Designing a minibinder against regulator of microtubule dynamics protein 2

A tryptophan, with its broad ring and a nitrogen able to donate a hydrogen bond, is the most distinctive residue of this site on isoform 3 of regulator of microtubule dynamics protein 2. The starting binder is a helical protein of 74 residues. All structures and outcomes here are computed predictions, and none has been tested experimentally.

Target sequence: MGKCLRYITANTDTEEQSFPVPKAFNTRVEELNLDVLLQKVDHLRMSESGKSESFELLRDHKEKFRDEIEFMWRFARAYGDMYELSTNTQEKKHYANIGKTLSERAINRAPMNGHCHLWYAVLCGYVSEFEGLQNKINYGHLFKEHLDIAIKLLPEEPFLYYLKGRYCYTVSKLSWIEKKMAATLFGKIPSSTVQEALHNFLKVHFVYPLF

Starting binder: NKAVDALRSILAEVKANNPPADQEHLLGIQQDFLRNAQQRAREQGLTPEIRAEIEAYRALIAETRELMERNARQ

The two are predicted to dock like this:
């Protein structure tokens, strides 16, 4: 799994050096290169091996596009993909934390971008995997808060209903102790059922039958 | 401190209901909150607020252990 990163790094560095352009064309080419870059990123990540290539492609262009909102949340998403591919606990923690920080900065710059909130929620979930209960409760609250914002901004995105189903299921299995702790800290009792989780999972299949 | 207040309230309910599984679960949570506060002290320094928080968790843990010992004698 980590060995795919070496192949991708070697392949991506060659193309950027082949075609120098004038300064004015550089500005237009960089904007067009961003759109083309991001379309390639979105396509590559559809396969497991392509996720590593997608991450390396983003990493190789980060100095050019680090402040572009559409780049930032895709880079955060790619850190999440690398988190899922990694089998090393320290690597997982590293990827999750960097991705969460990137998505948080993206939210601060574009708070009405639903993808920024979506990936921040996902990465909060990843950061929480190895955390104790106190931190998991905090991250669970952040997950729900930003998932709700993302659903409002992207109501047709099927991945959000998968995430909501996962959230509802997790909440349905919480003990009364965890629920009371969360209610005291955040003022709301988290409550859900297995039936509500199923409803959201079925919404994924109905809206997007190929998913 | 809301975390300390929540744990105190939960302990009161566990005492009233007295189920051993909830006592063990609560002890694990108290120990996790203590470890979290100790880590924060290492990263941010041992402020009076963090010190008071650590002392509160230690007291809750001791109280919960006494409850569990009492129930084991019954």

The tryptophan is the target's Trp176, which lies in a helical stretch with Ile177, Lys180 and Met181. A second stretch, Gly132 to Asn135, completes the main surface. Every target residue discussed is numbered above 130, so lower numbers always belong to the binder. The binder's first helix lays Ile10 and Val14 against Trp176 and pairs Glu13 with Lys180, while its second runs from Asp22, beside the tryptophan, to Asn36, beside Asn135. Each variant is compared with the baseline, the best design up to that point.

Changing isoleucine 29 to leucine, in the second helix, makes predicted affinity fall. The isoleucine rests against the target's Leu133. Leucine keeps that contact and also reaches Met181, and the binder's His25 gains a contact with Glu178. The two side chains differ only in where they branch, and the added contacts do not explain the decline. The starting design remains the baseline.

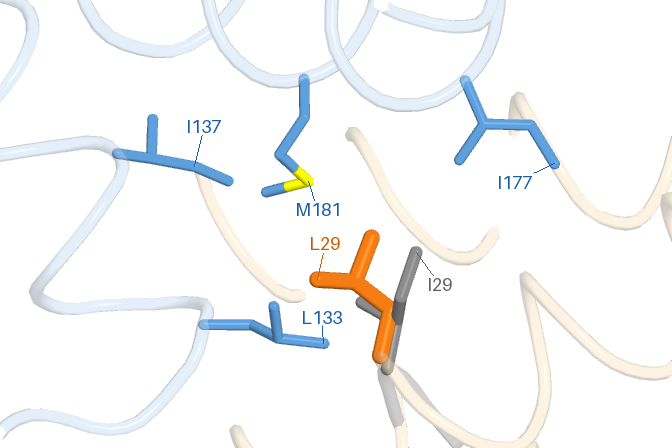
Isoleucine 29 to leucine, with the old side chain in gray, the new one in orange, and the target's Leu133, Ile137, Ile177 and Met181 in blue. Only one of the repeated predictions is pictured each time, with dashes for its possible hydrogen bonds; only those that persist from model to model count as bonds in the text.

The next variant combines leucine 7 to valine, leucine 26 to alanine, aspartate 32 to glutamate and tyrosine 57 to serine. Predicted affinity falls sharply, and the binder can no longer be placed reliably on the target. In the baseline, Leu7 lies against Met181, Leu26 grazes Ile177, and Tyr57 of the third helix grazes Gln134. Asp32 sits against Gly132 and Leu133 and hydrogen bonds to the backbone of Leu133 and Gln134. Shrinking three bulky side chains could loosen the fold, and a longer acid could disturb those bonds, but the causes cannot be separated. The edits are dropped.

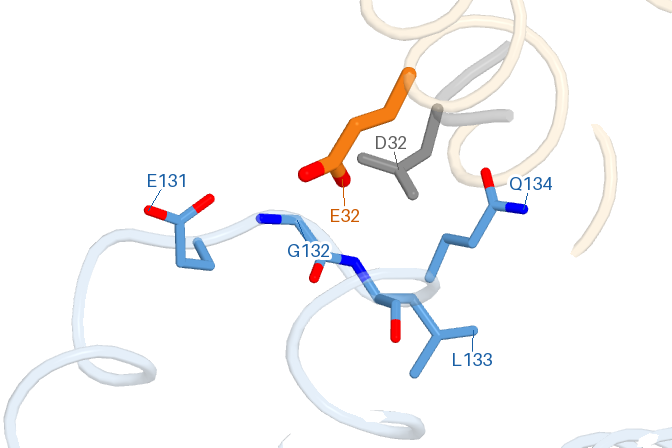
Aspartate 32 to glutamate, laid onto the baseline's pose beside the target's Gly132, Leu133 and Gln134.

With alanine 6 to glycine, leucine 7 to threonine, glycine 28 to arginine and isoleucine 29 to methionine, predicted affinity rises. Met29 keeps the contact with Leu133 and extends to Ile177 and Met181, so its long, flexible side chain bridges the hydrophobic residues of both target stretches. Thr7 still meets Met181, Gly6 only brushes Met181 and Thr184 where alanine rested against them, and position 28 has no lasting contact either before or after. The reach of methionine is a plausible explanation, although no edit is tested alone. All four enter the baseline.

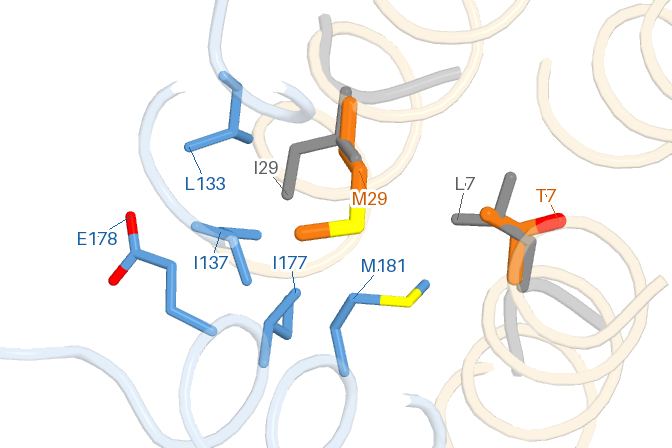
Isoleucine 29 to methionine and leucine 7 to threonine, shown with the target's Leu133, Ile177 and Met181.

Predicted affinity falls when the first helix takes the edit serine 9 to histidine. The serine's hydrogen bond to the target's Lys180 gives way to simple contact between the histidine ring and the lysine. A small hydroxyl may suit this charged neighbor better than a bulky ring does, and serine stays.

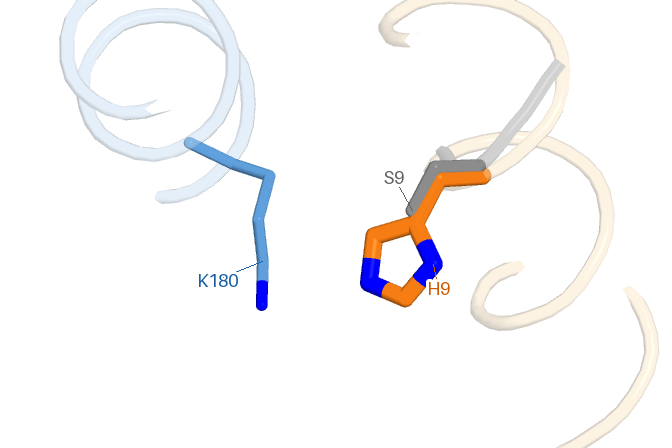
Serine 9 to histidine, next to the target's Lys180.

Lysine 2 to arginine, glycine 6 to glutamine, aspartate 22 to asparagine and phenylalanine 33 to isoleucine together bring a steep fall in predicted affinity, with no dependable binding arrangement. In the baseline, Lys2 touches Leu185 and Gly6 sits close to Met181 and Thr184. Asp22 hydrogen bonds to Trp176 while lying against it and Ile177, and Phe33 spans Gln134 and Met181. Losing the acid or the aromatic ring could matter, as could crowding at position 6, but this variant does not distinguish them. It is set aside.

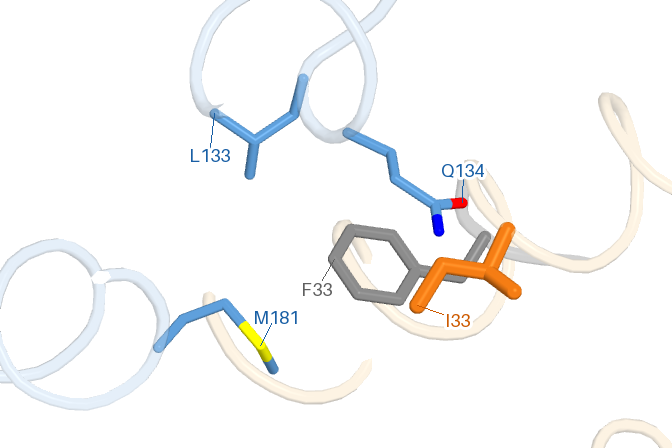
Phenylalanine 33 to isoleucine, superimposed on the baseline's pose near the target's Leu133, Gln134 and Met181.

For arginine 70 to alanine, in the third helix, the result is a rise in predicted affinity. Neither residue makes steady contact with the target, so the interface offers no explanation. Alanine favors helices and the edit removes a positive charge, either of which might act indirectly. Ala70 is carried forward.

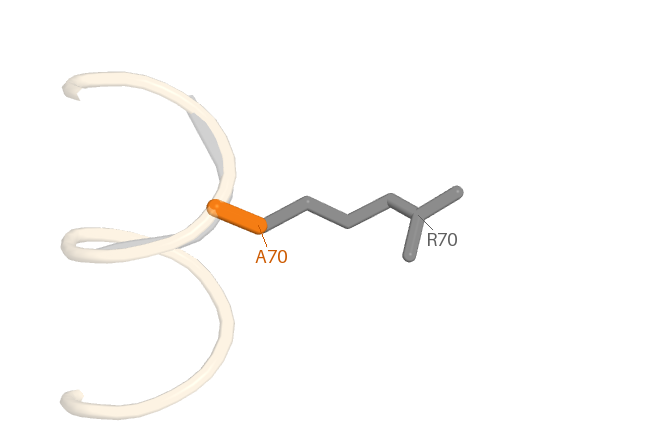
Arginine 70 to alanine, with no target residue near enough to be drawn.

The edit proline 19 to aspartate, in the loop between the first two helices, raises predicted affinity. This position also stays clear of the target before and after. Aspartate allows more backbone freedom than proline and might help the helices settle, though the contacts give no evidence of this. Asp19 joins the baseline.

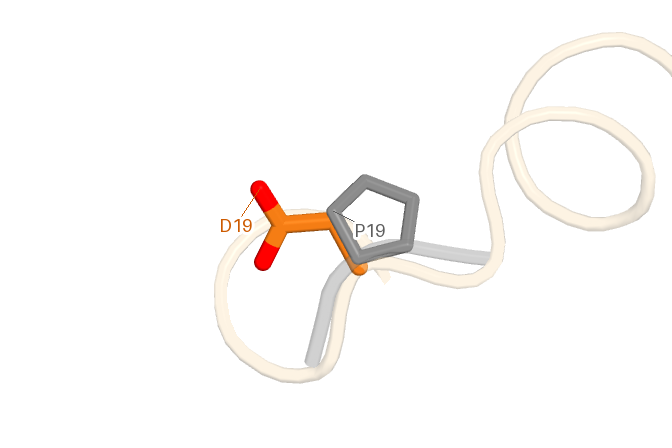
Proline 19 to aspartate, with no target residue within drawing range.

Alanine 3 to tyrosine leaves predicted affinity essentially unchanged. The alanine, near the start of the first helix, only skims Gln134, Met181 and Leu185. Tyrosine rests against Gln134 and Leu185 and adds a hydrogen bond to the target's Asn138. New contacts at an exposed edge may do no more than repay the cost of displacing water, and the baseline keeps alanine.

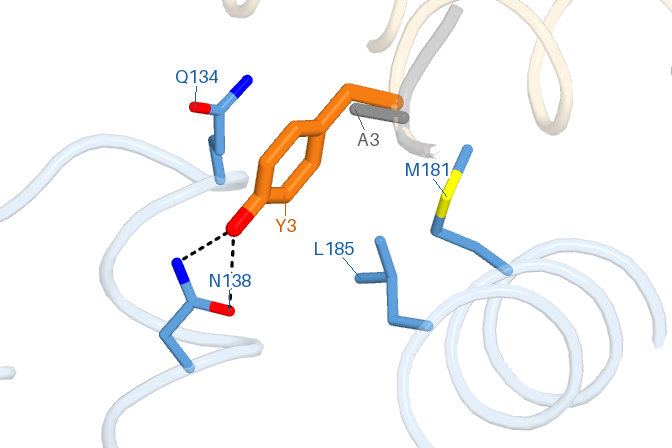
Alanine 3 to tyrosine among the target's Gln134, Asn138, Met181 and Leu185.

When lysine 2 to tyrosine, valine 14 to phenylalanine, leucine 26 to methionine and aspartate 32 to phenylalanine are made together, predicted affinity falls a long way and the binder's position becomes uncertain. The original residues meet Leu185, Trp176, the edge of Ile177 and the Gly132 to Gln134 stretch, respectively. Phenylalanine cannot make the side-chain hydrogen bonds of Asp32, and a ring at position 14 could crowd the tryptophan. Neither possibility is isolated, and none of the edits is retained.

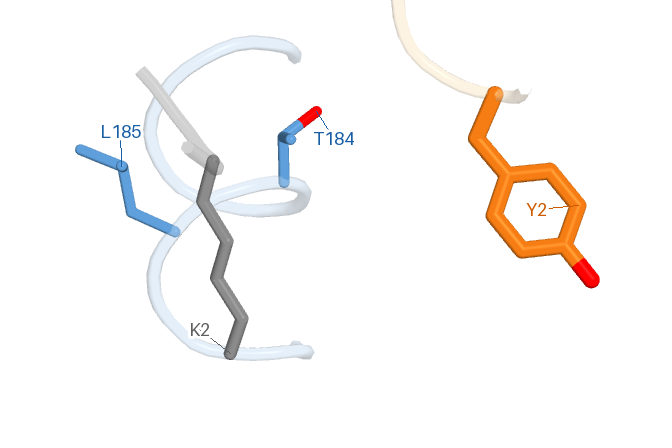
Lysine 2 to tyrosine, placed on the baseline's pose beside the target's Thr184 and Leu185.

Phenylalanine 33 to leucine, on its own, produces a large fall in predicted affinity. The ring touches both Gln134 and Met181, whereas leucine reaches only Gln134. The losses also spread: Lys2 leaves Leu185, Asp32 loses its bond to the Gln134 backbone, and Asn36 no longer rests against Gln134. The ring therefore appears to seat this whole end of the binder, which a smaller aliphatic side chain cannot do. That reading also fits the earlier variant containing isoleucine here. Phe33 is kept.

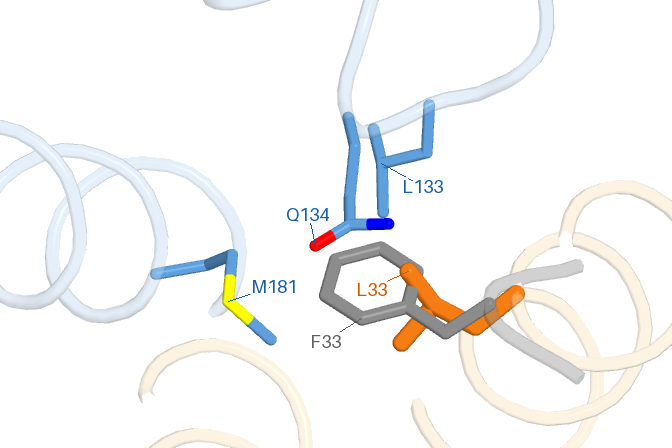
Phenylalanine 33 to leucine, with the target's Leu133, Gln134 and Met181.

Another variant carries lysine 2 to glutamine, glycine 6 to leucine, serine 9 to glutamate and aspartate 22 to methionine. Its predicted affinity falls heavily, and no trustworthy complex emerges. Methionine cannot reproduce the strong hydrogen bond that an acid offers Trp176, and leucine adds bulk where Gly6 approaches Met181 and Thr184. The edits also alter the residue touching Leu185 and replace Ser9, which in this baseline only brushes Lys180. The cause remains unassigned, and the baseline stands.

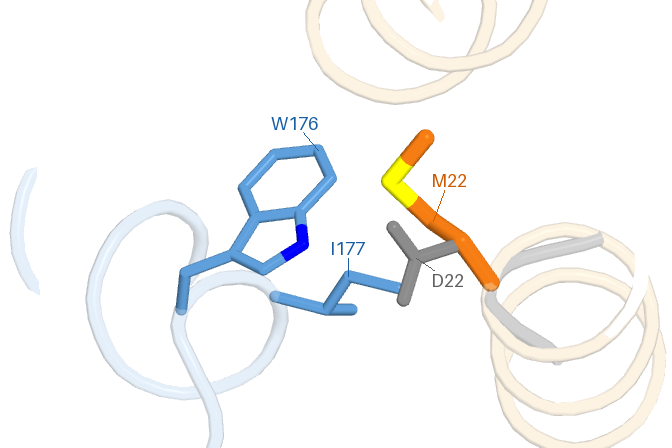
Aspartate 22 to methionine, overlaid on the baseline's pose by the target's Trp176 and Ile177.

A severe fall in predicted affinity follows asparagine 36 to tryptophan, which leaves the binder without a well-defined placement. The asparagine, in the second helix, lies against Gln134 and hydrogen bonds to Asn135. A large indole probably cannot fit where this compact amide meets the target's own amides. The edit is discarded.

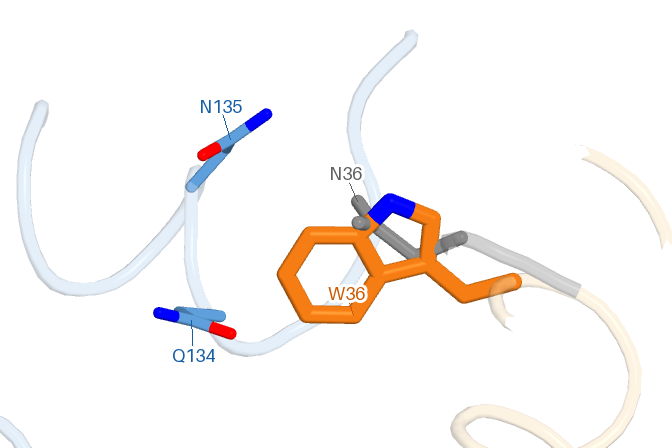
Asparagine 36 to tryptophan, laid onto the baseline's pose next to the target's Gln134 and Asn135.

With asparagine 36 to threonine, predicted affinity falls. Threonine loses the contact with Gln134 and the bond to Asn135, and merely grazes Gly132. The binder's Phe33 gains a contact with Leu133, evidently without making up the difference. Being small and polar seems insufficient here, perhaps because the branched side chain is too short, so asparagine remains.

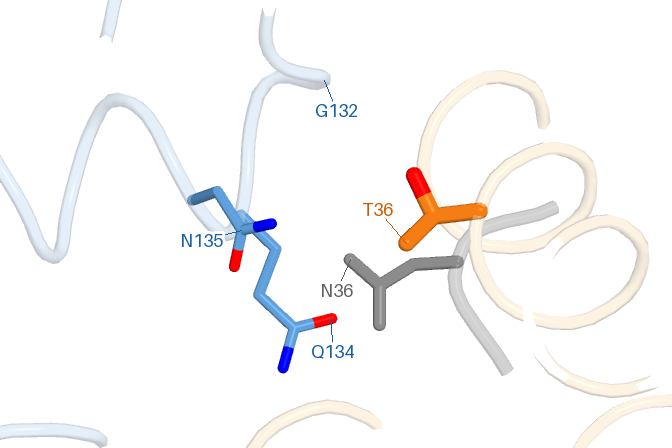
Asparagine 36 to threonine, near the target's Gly132, Gln134 and Asn135.

Leucine 26 to methionine, in the second helix, has no appreciable effect on predicted affinity. Both side chains make only glancing contact with Ile177, although His25 picks up a contact with Glu178. This peripheral position seems to tolerate either hydrophobic residue, which suggests that the same edit was not the main problem in its earlier combination. Leucine is retained.

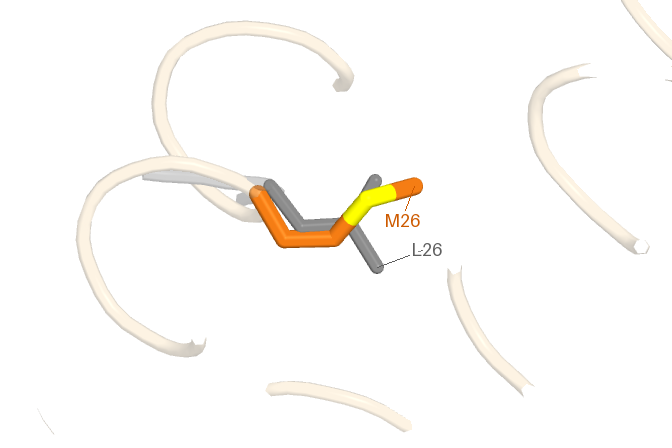
Leucine 26 to methionine, with no target residue close enough to appear.

Predicted affinity falls with asparagine 36 to aspartate. Despite its nearly identical shape, aspartate only skims Gln134 and Asn135 and makes no hydrogen bond to the latter. Asp32 also loses its bond to the Gln134 backbone, while His25 and Phe33 gain contacts with Glu178 and Leu133, respectively. The acid cannot donate a hydrogen bond and places a second negative charge one turn from Asp32. Taken with the tryptophan and threonine variants, this suggests a need for a compact, neutral amide, and Asn36 stays.

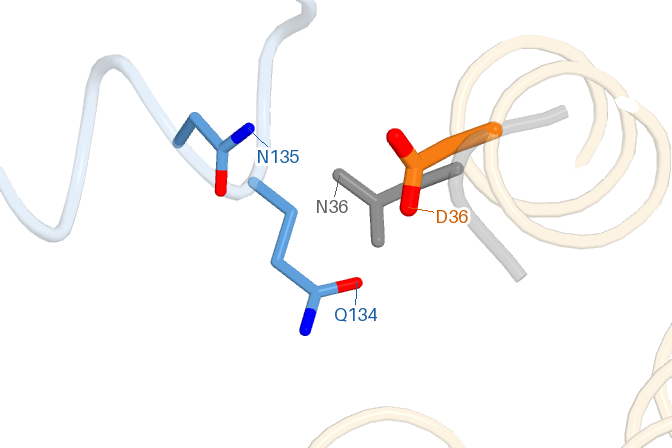
Asparagine 36 to aspartate, beside the target's Gln134 and Asn135.

Combining glycine 6 to alanine, threonine 7 to phenylalanine, methionine 29 to isoleucine and aspartate 32 to glutamate makes predicted affinity fall steeply. Ala6 regains contact with Met181 and Thr184, Phe7 meets Met181 as threonine did, and Glu32 preserves the contacts and backbone bonds of aspartate. Ile29, however, holds only Leu133, giving up Ile177 and Met181. Elsewhere Ser9 bonds to Lys180 again, His25 switches its hydrogen bond from Glu178 to Ser175, and Asn36 loses both Gln134 and Asn135. The losses at positions 29 and 36 could account for the result, but no single edit can be blamed, and all are rejected.

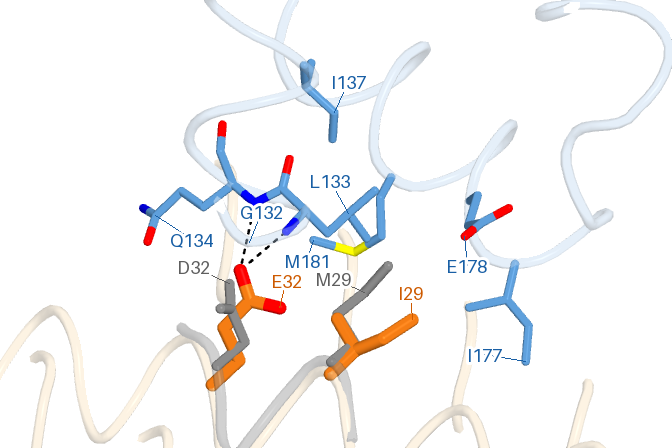
Aspartate 32 to glutamate and methionine 29 to isoleucine, with the target's Gly132, Leu133, Gln134, Ile177 and Met181.

The best design overall is thus the baseline containing Gly6, Thr7, Asp19, Arg28, Met29 and Ala70. Its predicted affinity is far above that of the starting binder, and its interface is modelled with confidence.

Final binder: NKAVDGTRSILAEVKANNDPADQEHLLRMQQDFLRNAQQRAREQGLTPEIRAEIEAYRALIAETRELMEANARQ

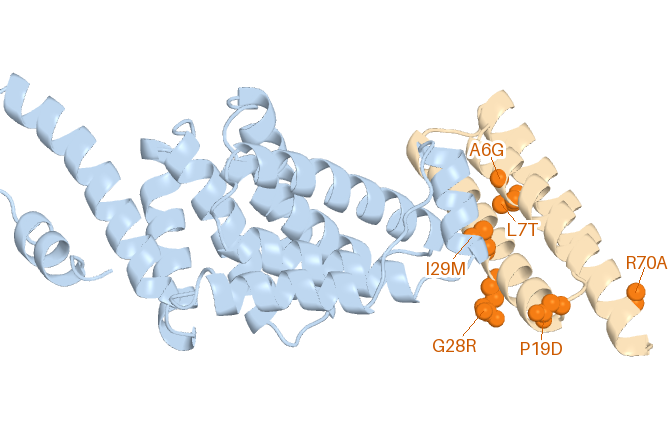
The final complex, with the target in pale blue, the binder in pale orange and the side chains that differ from the start as orange spheres.

The predictions favor a binder that covers the target's Leu133, Trp176, Ile177 and Met181 with hydrophobic side chains and surrounds them with well-matched polar ones. The clearest requirements are an aromatic ring at position 33, spanning Gln134 and Met181, and asparagine at 36, bonding to Asn135. A flexible methionine at 29 and threonine at 7 belong to the preferred design, though their support comes only from combined edits. Ile10 and Val14 against Trp176, Glu13 paired with Lys180, His25 bonded to Glu178, Asp22 bonded to the tryptophan and Asp32 bonded to the target backbone complete the main interface, but none is varied alone.

The predictions argue against leucine at 29 or 33, histidine at 9, and a bulky, shortened or acidic side chain at 36. Added contacts are no guarantee of higher predicted affinity, as position 3 shows, while positions 19 and 70 indicate that gains can come from residues that make no steady contact with the target.